Client: My target is a barstar (barnase inhibitor) domain-containing protein: MKKEILIDGSKILDKTSLYTELNNKLMPNEDWKLGESLDAFNDLLYGGFGEINGNEPVRLIWKDFLRMKELFGHDFTLNFYHEKLKYPNSYNNNLIENSIKELNAGTGKTYFEIILEIIADHPNIELVAE

My starting minibinder is: SFLESLRDLAEQDPGFRRVFEKVVAQYGPRVSEEELEERLARRFLARFGDDLDNELVQRFIALLREHFGPDFPVL

Predicted complex (target, then binder):
């Protein structure tokens, strides 16, 4: 039987509540919490900690998933990159400025699309968008 | 080495030490040093990567970029 993990999209209203829901559903027995970053989401799906054990097949059931598209869309993503520009010791500003340029040109990926891309990078994870 | 630098960071902060020790215990006997370094980097980013005003996190990211290159993605 494939393991099923429920992400309740109705509880997600912003970046903080996204990572709160991920921590609650995927990290309930860990003695630490994920940071609020796409790097954290990526490593969570890689597995070996939390509720995902290595490469085991998992159905990630994400309720209210289409609302995530609007919530983490164009304007959210622009703000996300502008905040990163404040931290040049942590981020490469040239790469961030290019991402902003692509997003304004309509060729860039939104935060939602990056989430989808990360999920797709882990073939053991089946997204079930509800 | 990057591994030695991460160990030095781990000695300066209990949170970093806990992550370092846990990853080393989980992967150290089973993978190459290069693979262990990658697992440590990814787990440190997962745990601490958003704590951007933290001096130790800034030092970690600098070490990460020195080791993996200036264009290594931090998401």
């Amino acid at each position: 039987m494939k393991k099923e993990i429920l992400i309740d999209g109705s509880k997600i209203l912003d970046k903080t509540s996204l990572y709160t829901e991920l921590n609650n559903k995927l990290m309930p027995n860990e003695d630490w919490k994920l940071g609020e970053s796409l790097d954290a989401f990526n490593d969570l799906l890689y597995g070996g900690f939390g509720e995902i054990n290595g490469n085991e097949p998992v159905r990630l059931i994400w309720k209210d998933f289409l609302r995530m598209k609007e919530l983490f869309g164009h304007d959210f993503t622009l703000n996300f990159y502008h905040e990163k520009l404040k931290y040049p010791n942590s981020y490469n500003n040239n790469l961030i400025e290019n991402s902003i340029k692509e997003l304004n040109a309509g060729t860039g990926k939104t935060y939602f699309e990056i989430i989808l891309e990360i999920i797709a990078d882990h073939p053991n994870i089946e997204l079930v968008a509800e | 080495s990057f591994l030695e630098s991460l160990r030095d960071l781990a000695e300066q902060d209990p949170g970093f030490r806990r992550v370092f020790e846990k990853v080393v215990a989980q992967y150290g006997p089973r993978v190459s040093e290069e693979e262990l370094e990658e697992r440590l980097a990814r787990r440190f980013l997962a745990r601490f990567g958003d704590d951007l005003d933290n001096e130790l996190v800034q030092r970690f990211i600098a070490l990460l970029r020195e080791h993996f290159g200036p264009d290594f993605p931090v998401l």

What does the site look like?

Consultant: It centers on an acidic target helix carrying D39 and D43, with aromatic W32, Y46 and F49 nearby. Binder helix 3 lies against this patch, while the binder's loops and helix 4 reach a target loop spanning Y87 to N92. All structures and effects on binding here are computed, not measured.

Client: Taking the start as the parent sequence, would D50->Y + D53->S strengthen its grip?

Consultant: No, the predicted grip is far weaker. In the parent, loop residue D50 rests against target G35 and E36 and hydrogen-bonds to the E36 backbone, while D53 grazes target Y87. The variant has no reliable placement. Losing D50's fit is a plausible cause, but the changes aren't separated.

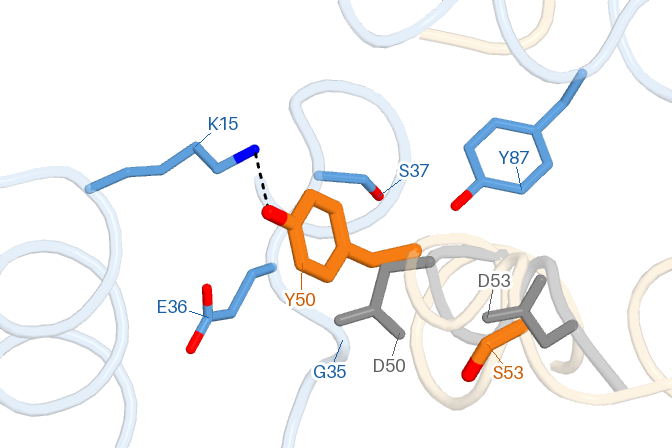
D50->Y + D53->S near target G35, E36 and Y87, with old side chains gray, new ones orange and target residues blue. Throughout, dashed lines are the polar contacts of just the one model drawn; only those that persist from model to model count as bonds in the text.

Client: Is R39->N + R43->E a gain or a loss?

Consultant: A large predicted loss. Both helix 3 arginines form salt bridges with target D43; R39 also lies against target Y46, and R43 against W32 and F49. The new contacts are uncertain, but removing two positive charges and adding a negative one beside an aspartate is likely unfavorable.

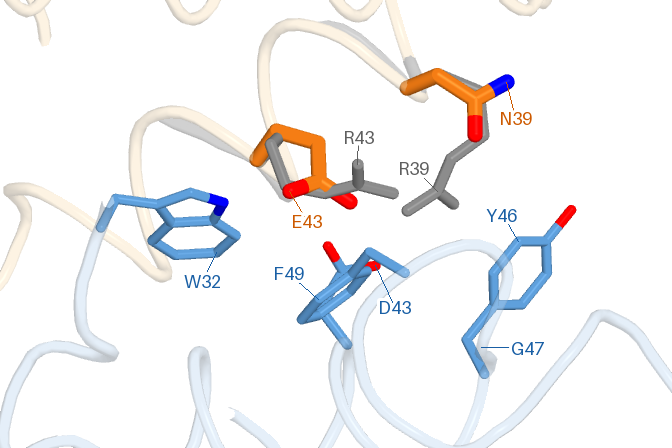
R39->N + R43->E laid onto the parent's pose, near target W32, D43, Y46 and F49.

Client: Which binds more tightly, R47->L + D71->S or the parent sequence?

Consultant: The parent, by a wide predicted margin. Its R47, in helix 3, leans on target W32, and loop residue D71 hydrogen-bonds to target N92. Shorter side chains might not reach these partners, though the variant gives no trustworthy arrangement to check.

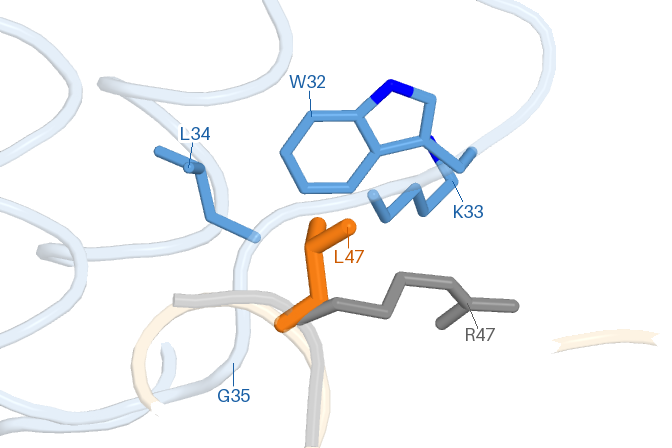
R47->L laid onto the parent's pose, near target W32, K33, L34 and G35.

Client: With R18->A + L75->F, does the binder become less sticky?

Consultant: Yes, it is predicted to be less sticky. Alanine removes helix 2 residue R18's faint contact with target D31. At the binder's C-terminus, phenylalanine keeps leucine's contacts with target L38, D39 and K84 and adds N42, I114 and I118. However, binder R39 loses its salt bridge and V74 loses its hold on target K84 and Y91, so fitting the ring may have costs elsewhere.

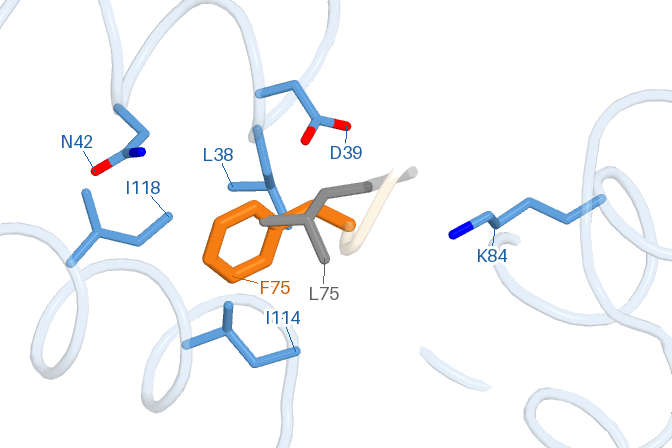
L75->F among target L38, D39, N42, K84, I114 and I118.

Client: What happens to affinity with L56->A + L75->R?

Consultant: Predicted affinity falls steeply. R75 makes a salt bridge with target D39 and touches L38 and I118, but binder R39 lets go of target D43 and Y46. Position 56, in helix 4, has no lasting target contact either way. Trimming it might loosen the binder's own fold, but this round cannot assign blame.

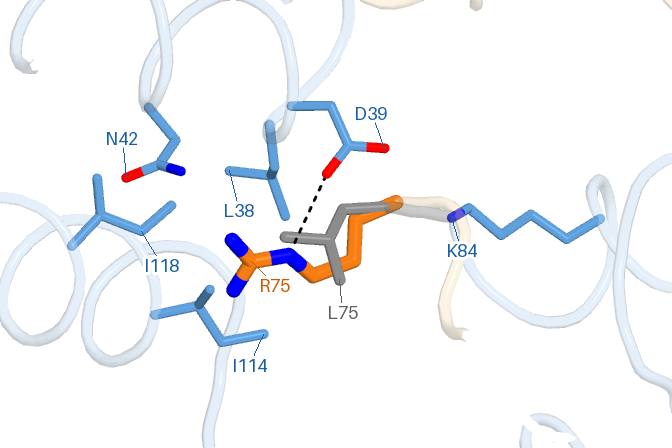
L75->R among target L38, D39, K84 and I118.

Client: Would Y27->M + R43->K strengthen the grip?

Consultant: No, the modelled grip weakens greatly. Lysine keeps the salt bridge to target D43 but loses arginine's packing against W32 and F49, suggesting that charge alone is insufficient. In helix 2, methionine gives up Y27's light touch on target Y46 through G48, and neighboring Q26 loses its hydrogen bond to the G48 backbone.

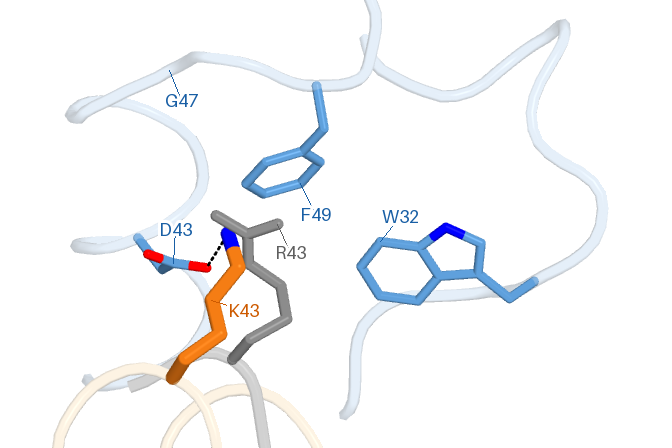
R43->K beside target W32, D43 and F49.

Client: Is P73->Q + L75->R a gain or a loss?

Consultant: A predicted gain, and it becomes the parent sequence. In the binder's tail, P73 only grazes target D39, whereas glutamine lies against Y91 and L95 and hydrogen-bonds to the N92 backbone. R75 again pairs with target D39 while touching L38 and I118. Binder R42 also settles against target D43 and Y46, although R39's salt bridge and the hydrogen bonds from D71 and V74 disappear. The same R75 fares badly alongside L56->A, so its companion change matters.

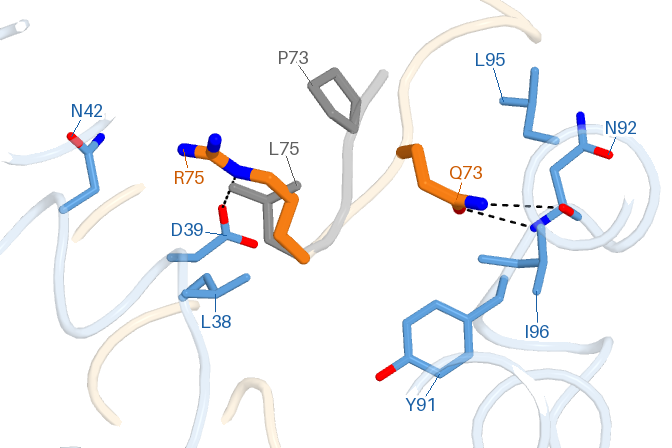
P73->Q + L75->R near target L38, D39, Y91, N92 and L95.

Client: Which binds more tightly, A46->E + I61->Y or this new parent?

Consultant: The parent is expected to bind far more tightly. Its small A46, in helix 3, nestles against target W32, A40 and D43. Glutamate loses the A40 contact and puts negative charge beside D43, probably repelling it. In helix 4, Y61 adds target Y91 to isoleucine's S90 contact without rescuing the pair.

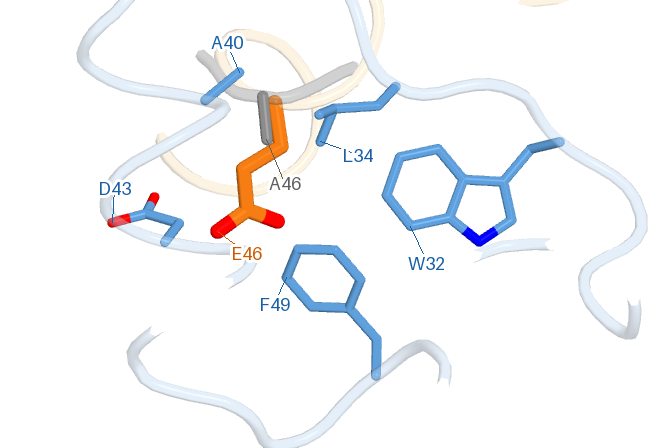
A46->E among target W32, A40, D43 and F49.

Client: Does Q26->R + R42->Q make the binder less sticky?

Consultant: Yes, much less, as modelled. R26 preserves the hydrogen bond to target G48. In helix 3, however, R42's packing against target D43 and Y46 dwindles to a glancing D43 contact with glutamine, and binder R43 loses target W32. A looser hold on the central patch may explain the drop.

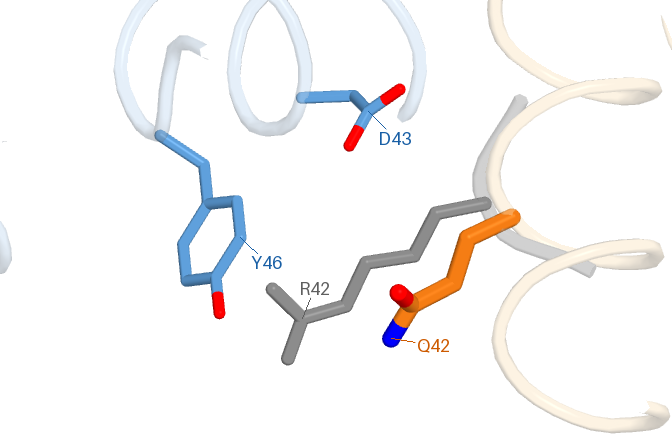
R42->Q beside target D43 and Y46.

Client: What happens to affinity with R43->M + R65->I?

Consultant: Computed affinity drops sharply. Methionine retains the packing against target W32 and F49 but cannot form the D43 salt bridge. Together with the lysine round, this suggests that position 43 needs both features. Isoleucine also reduces helix 4 residue R65's light contacts along target P88 to N92 to just S90, which may contribute.

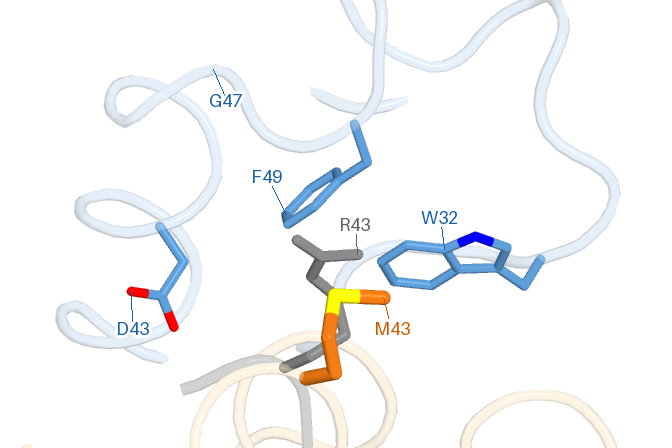
R43->M beside target W32, D43 and F49.

Client: Would Q26->P + R75->W strengthen the grip?

Consultant: No, it weakens the predicted grip. Proline loses the hydrogen bond to target G48 and may distort helix 2. Tryptophan spreads across target L38, D39, N42, I114 and I118 but sacrifices arginine's salt bridge with D39. The broader packing apparently doesn't cover the combined losses.

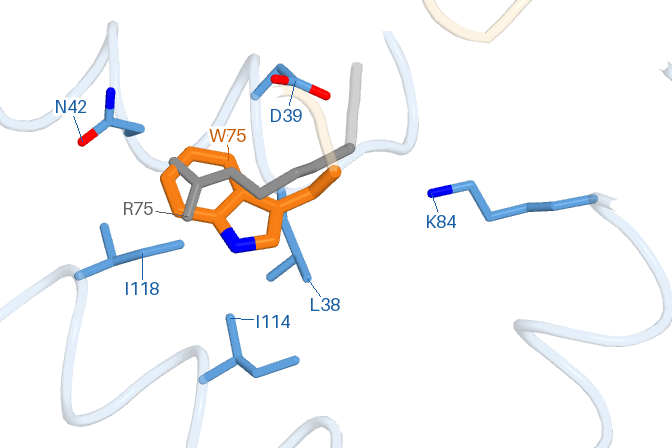
R75->W among target L38, D39, N42, I114 and I118.

Client: Is R39->Q + R43->K a gain or a loss?

Consultant: A heavy loss, by prediction. Glutamine only brushes target Y46, where R39 makes firm contact. K43 pairs with target D43 and touches F49, but again misses W32. Arginine's flat, charged tip may suit this mixed aromatic and acidic surface better, though neither round changes position 43 alone.

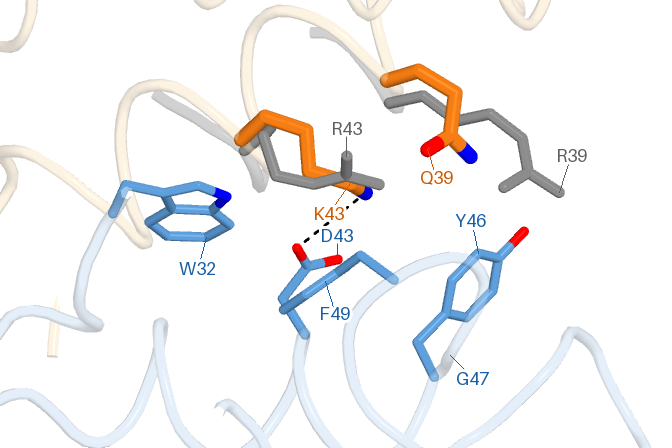
R39->Q + R43->K near target W32, D43, Y46 and F49.

Client: Which binds more tightly, L45->G + I61->R or the parent sequence?

Consultant: The predictions strongly favor the parent. Glycine removes L45's packing against target D39, leaving faint contacts with S37 and A40, and its flexibility may destabilize helix 3. R61 adds hydrogen bonds to target S90 and Y91, but binder R18, Q26 and R42 lose their links to target D31, G48 and Y46, respectively.

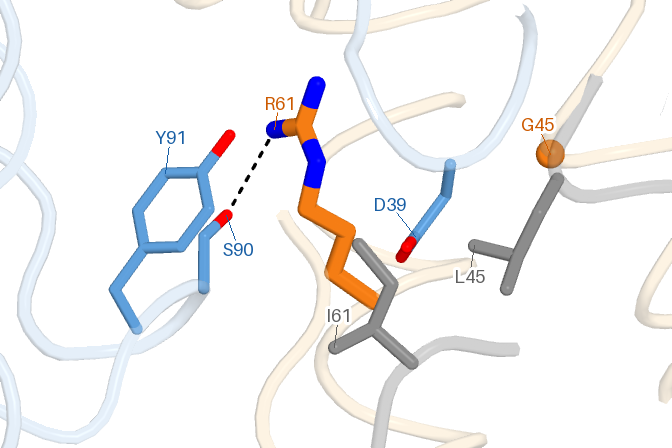
L45->G + I61->R near target D39, S90 and Y91.

Client: With Q26->D + R75->H, does the binder become less sticky?

Consultant: Yes, it is expected to be far less sticky. Aspartate is shorter than glutamine and lacks its hydrogen-bond donor, and the link to target G48 vanishes. Histidine, usually neutral, keeps a backbone hydrogen bond to target D39 but loses the salt bridge and the packing against L38 and I118. Nearby, binder Q73 also loses target Y91 and N92.

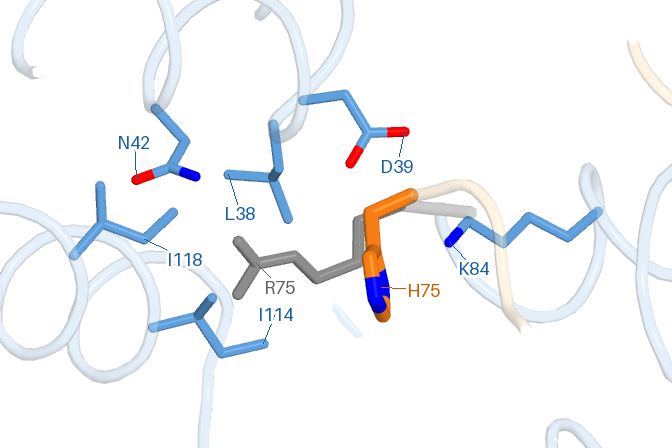
R75->H among target L38, D39, K84 and I118.

Client: What happens to affinity with E38->R + L52->I?

Consultant: Predicted affinity rises, and both changes join the parent sequence. In the loop after helix 3, isoleucine keeps leucine's contacts with target Y87 and Y91, adding packing and a backbone hydrogen bond to S90. Binder R42 gains a salt bridge with target D43. Position 38, in helix 3, has no persistent target contact before or after, though reversing its charge may suit the acidic site from a distance. Either change could be responsible.

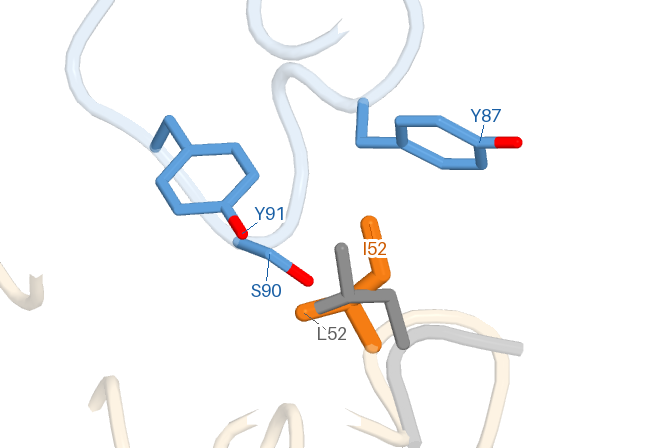
L52->I beside target Y87, S90 and Y91.

Client: Would L45->F + A46->I strengthen that parent's grip?

Consultant: No, the computed grip is much weaker. L45 rests on target D39, and A46 sits close enough to share a backbone hydrogen bond with target G35. Larger side chains may prop helix 3 away from the surface, but the variant's placement is too uncertain to confirm that.

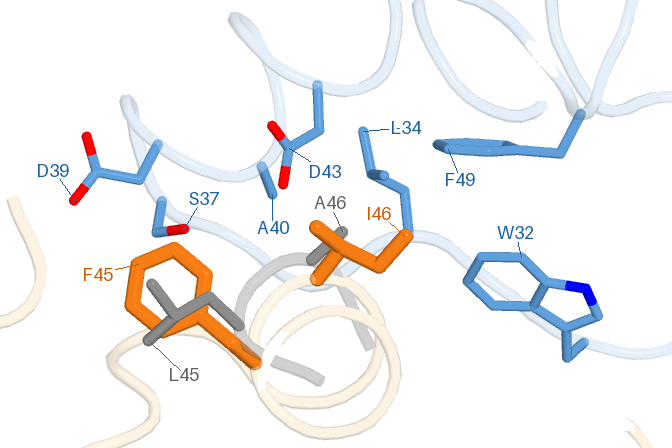
L45->F + A46->I near target W32, D39, A40 and D43.

Client: Is R47->F + D53->N a gain or a loss?

Consultant: Seemingly neither; the prediction is a wash, so the parent stays. Phenylalanine lies against target W32 as arginine does, and asparagine keeps aspartate's contact with target Y87. Some contacts shift elsewhere, notably around binder D50. Packing may matter more than charge at these two positions.

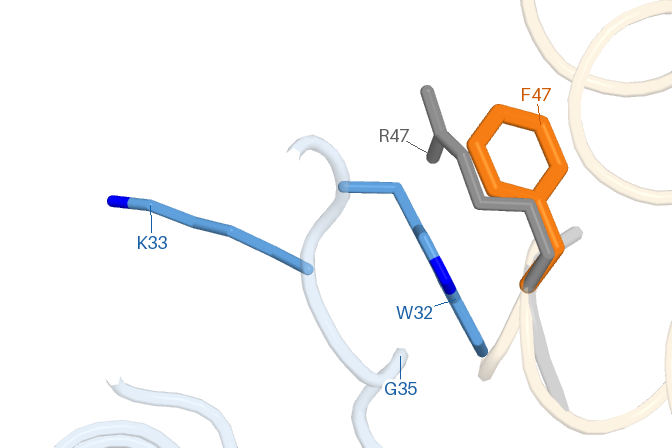
R47->F beside target W32, K33 and G35.

Client: Which binds more tightly, R43->A + L45->K or the parent sequence?

Consultant: The parent, by a large computed margin. Alanine still touches target F49 but loses W32 and the D43 salt bridge. K45 keeps leucine's contact with target D39 and adds a salt bridge there, apparently too little compensation. Binder K22 and Q26 also lose their links to target D31 and G48.

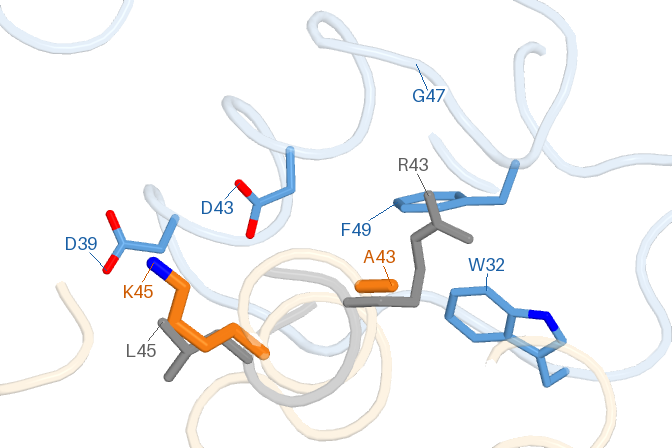
R43->A + L45->K near target W32, D39, D43 and F49.

Client: Does D50->K + D71->L make the binder less sticky?

Consultant: Yes, far less by prediction. In the parent, D50 fits against target G35 and E36, while D71 only skims target L95. No dependable arrangement emerges for the variant, as in the other round replacing D50. That points toward D50, although both rounds carry a second change.

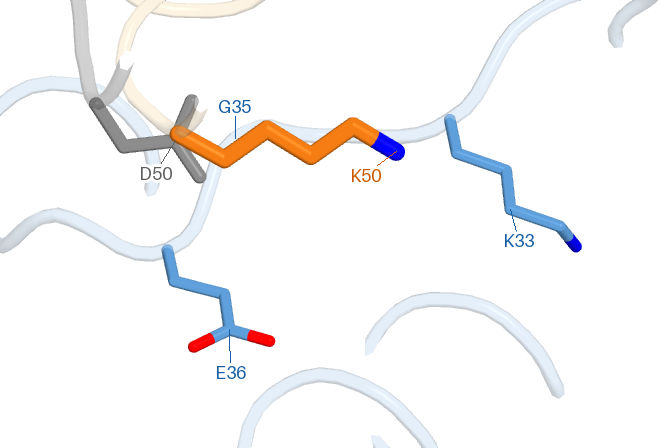
D50->K near target K33, G35 and E36.

Client: Which design comes out best overall?

Consultant: The one carrying E38->R + L52->I + P73->Q + L75->R. It is predicted to bind far better than the start, with a confidently modelled interface. Its sequence is: SFLESLRDLAEQDPGFRRVFEKVVAQYGPRVSEEELERRLARRFLARFGDDIDNELVQRFIALLREHFGPDFQVR

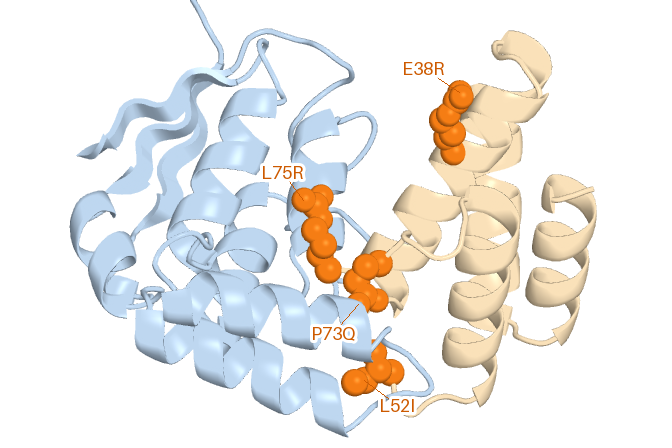
The whole final complex, with the target pale blue, the binder pale orange and side chains that differ from the start as orange spheres.

Client: So what does this target want from a binder?

Consultant: Because the changes come in pairs, preferences at single positions are inferences. The predictions favor a positively charged helix 3 against the acidic target helix. Binder R42 and R43 both pair with target D43 while lying against aromatics, Y46 for the first and W32 and F49 for the second. Beside them, the favored binder has leucine at 45, a small alanine at 46, and a side chain at 47 that reaches target W32, either arginine or phenylalanine.

Around that center, the predictions favor binder R18 and K22 facing target D31, with Q26 and D50 hydrogen-bonding to the target backbone at G48 and E36. Binder I52 and Q73 combine packing and hydrogen bonds along the target's Y87 to N92 loop. At 75, arginine offers both a charge for target D39 and a long stem for L38 and I118.

They argue against acidic residues near target D43, replacing binder R43 or D50, enlarging A46, and putting glycine or proline into the contacting helices. Extra contacts at the edge are no reason to give up the central ones.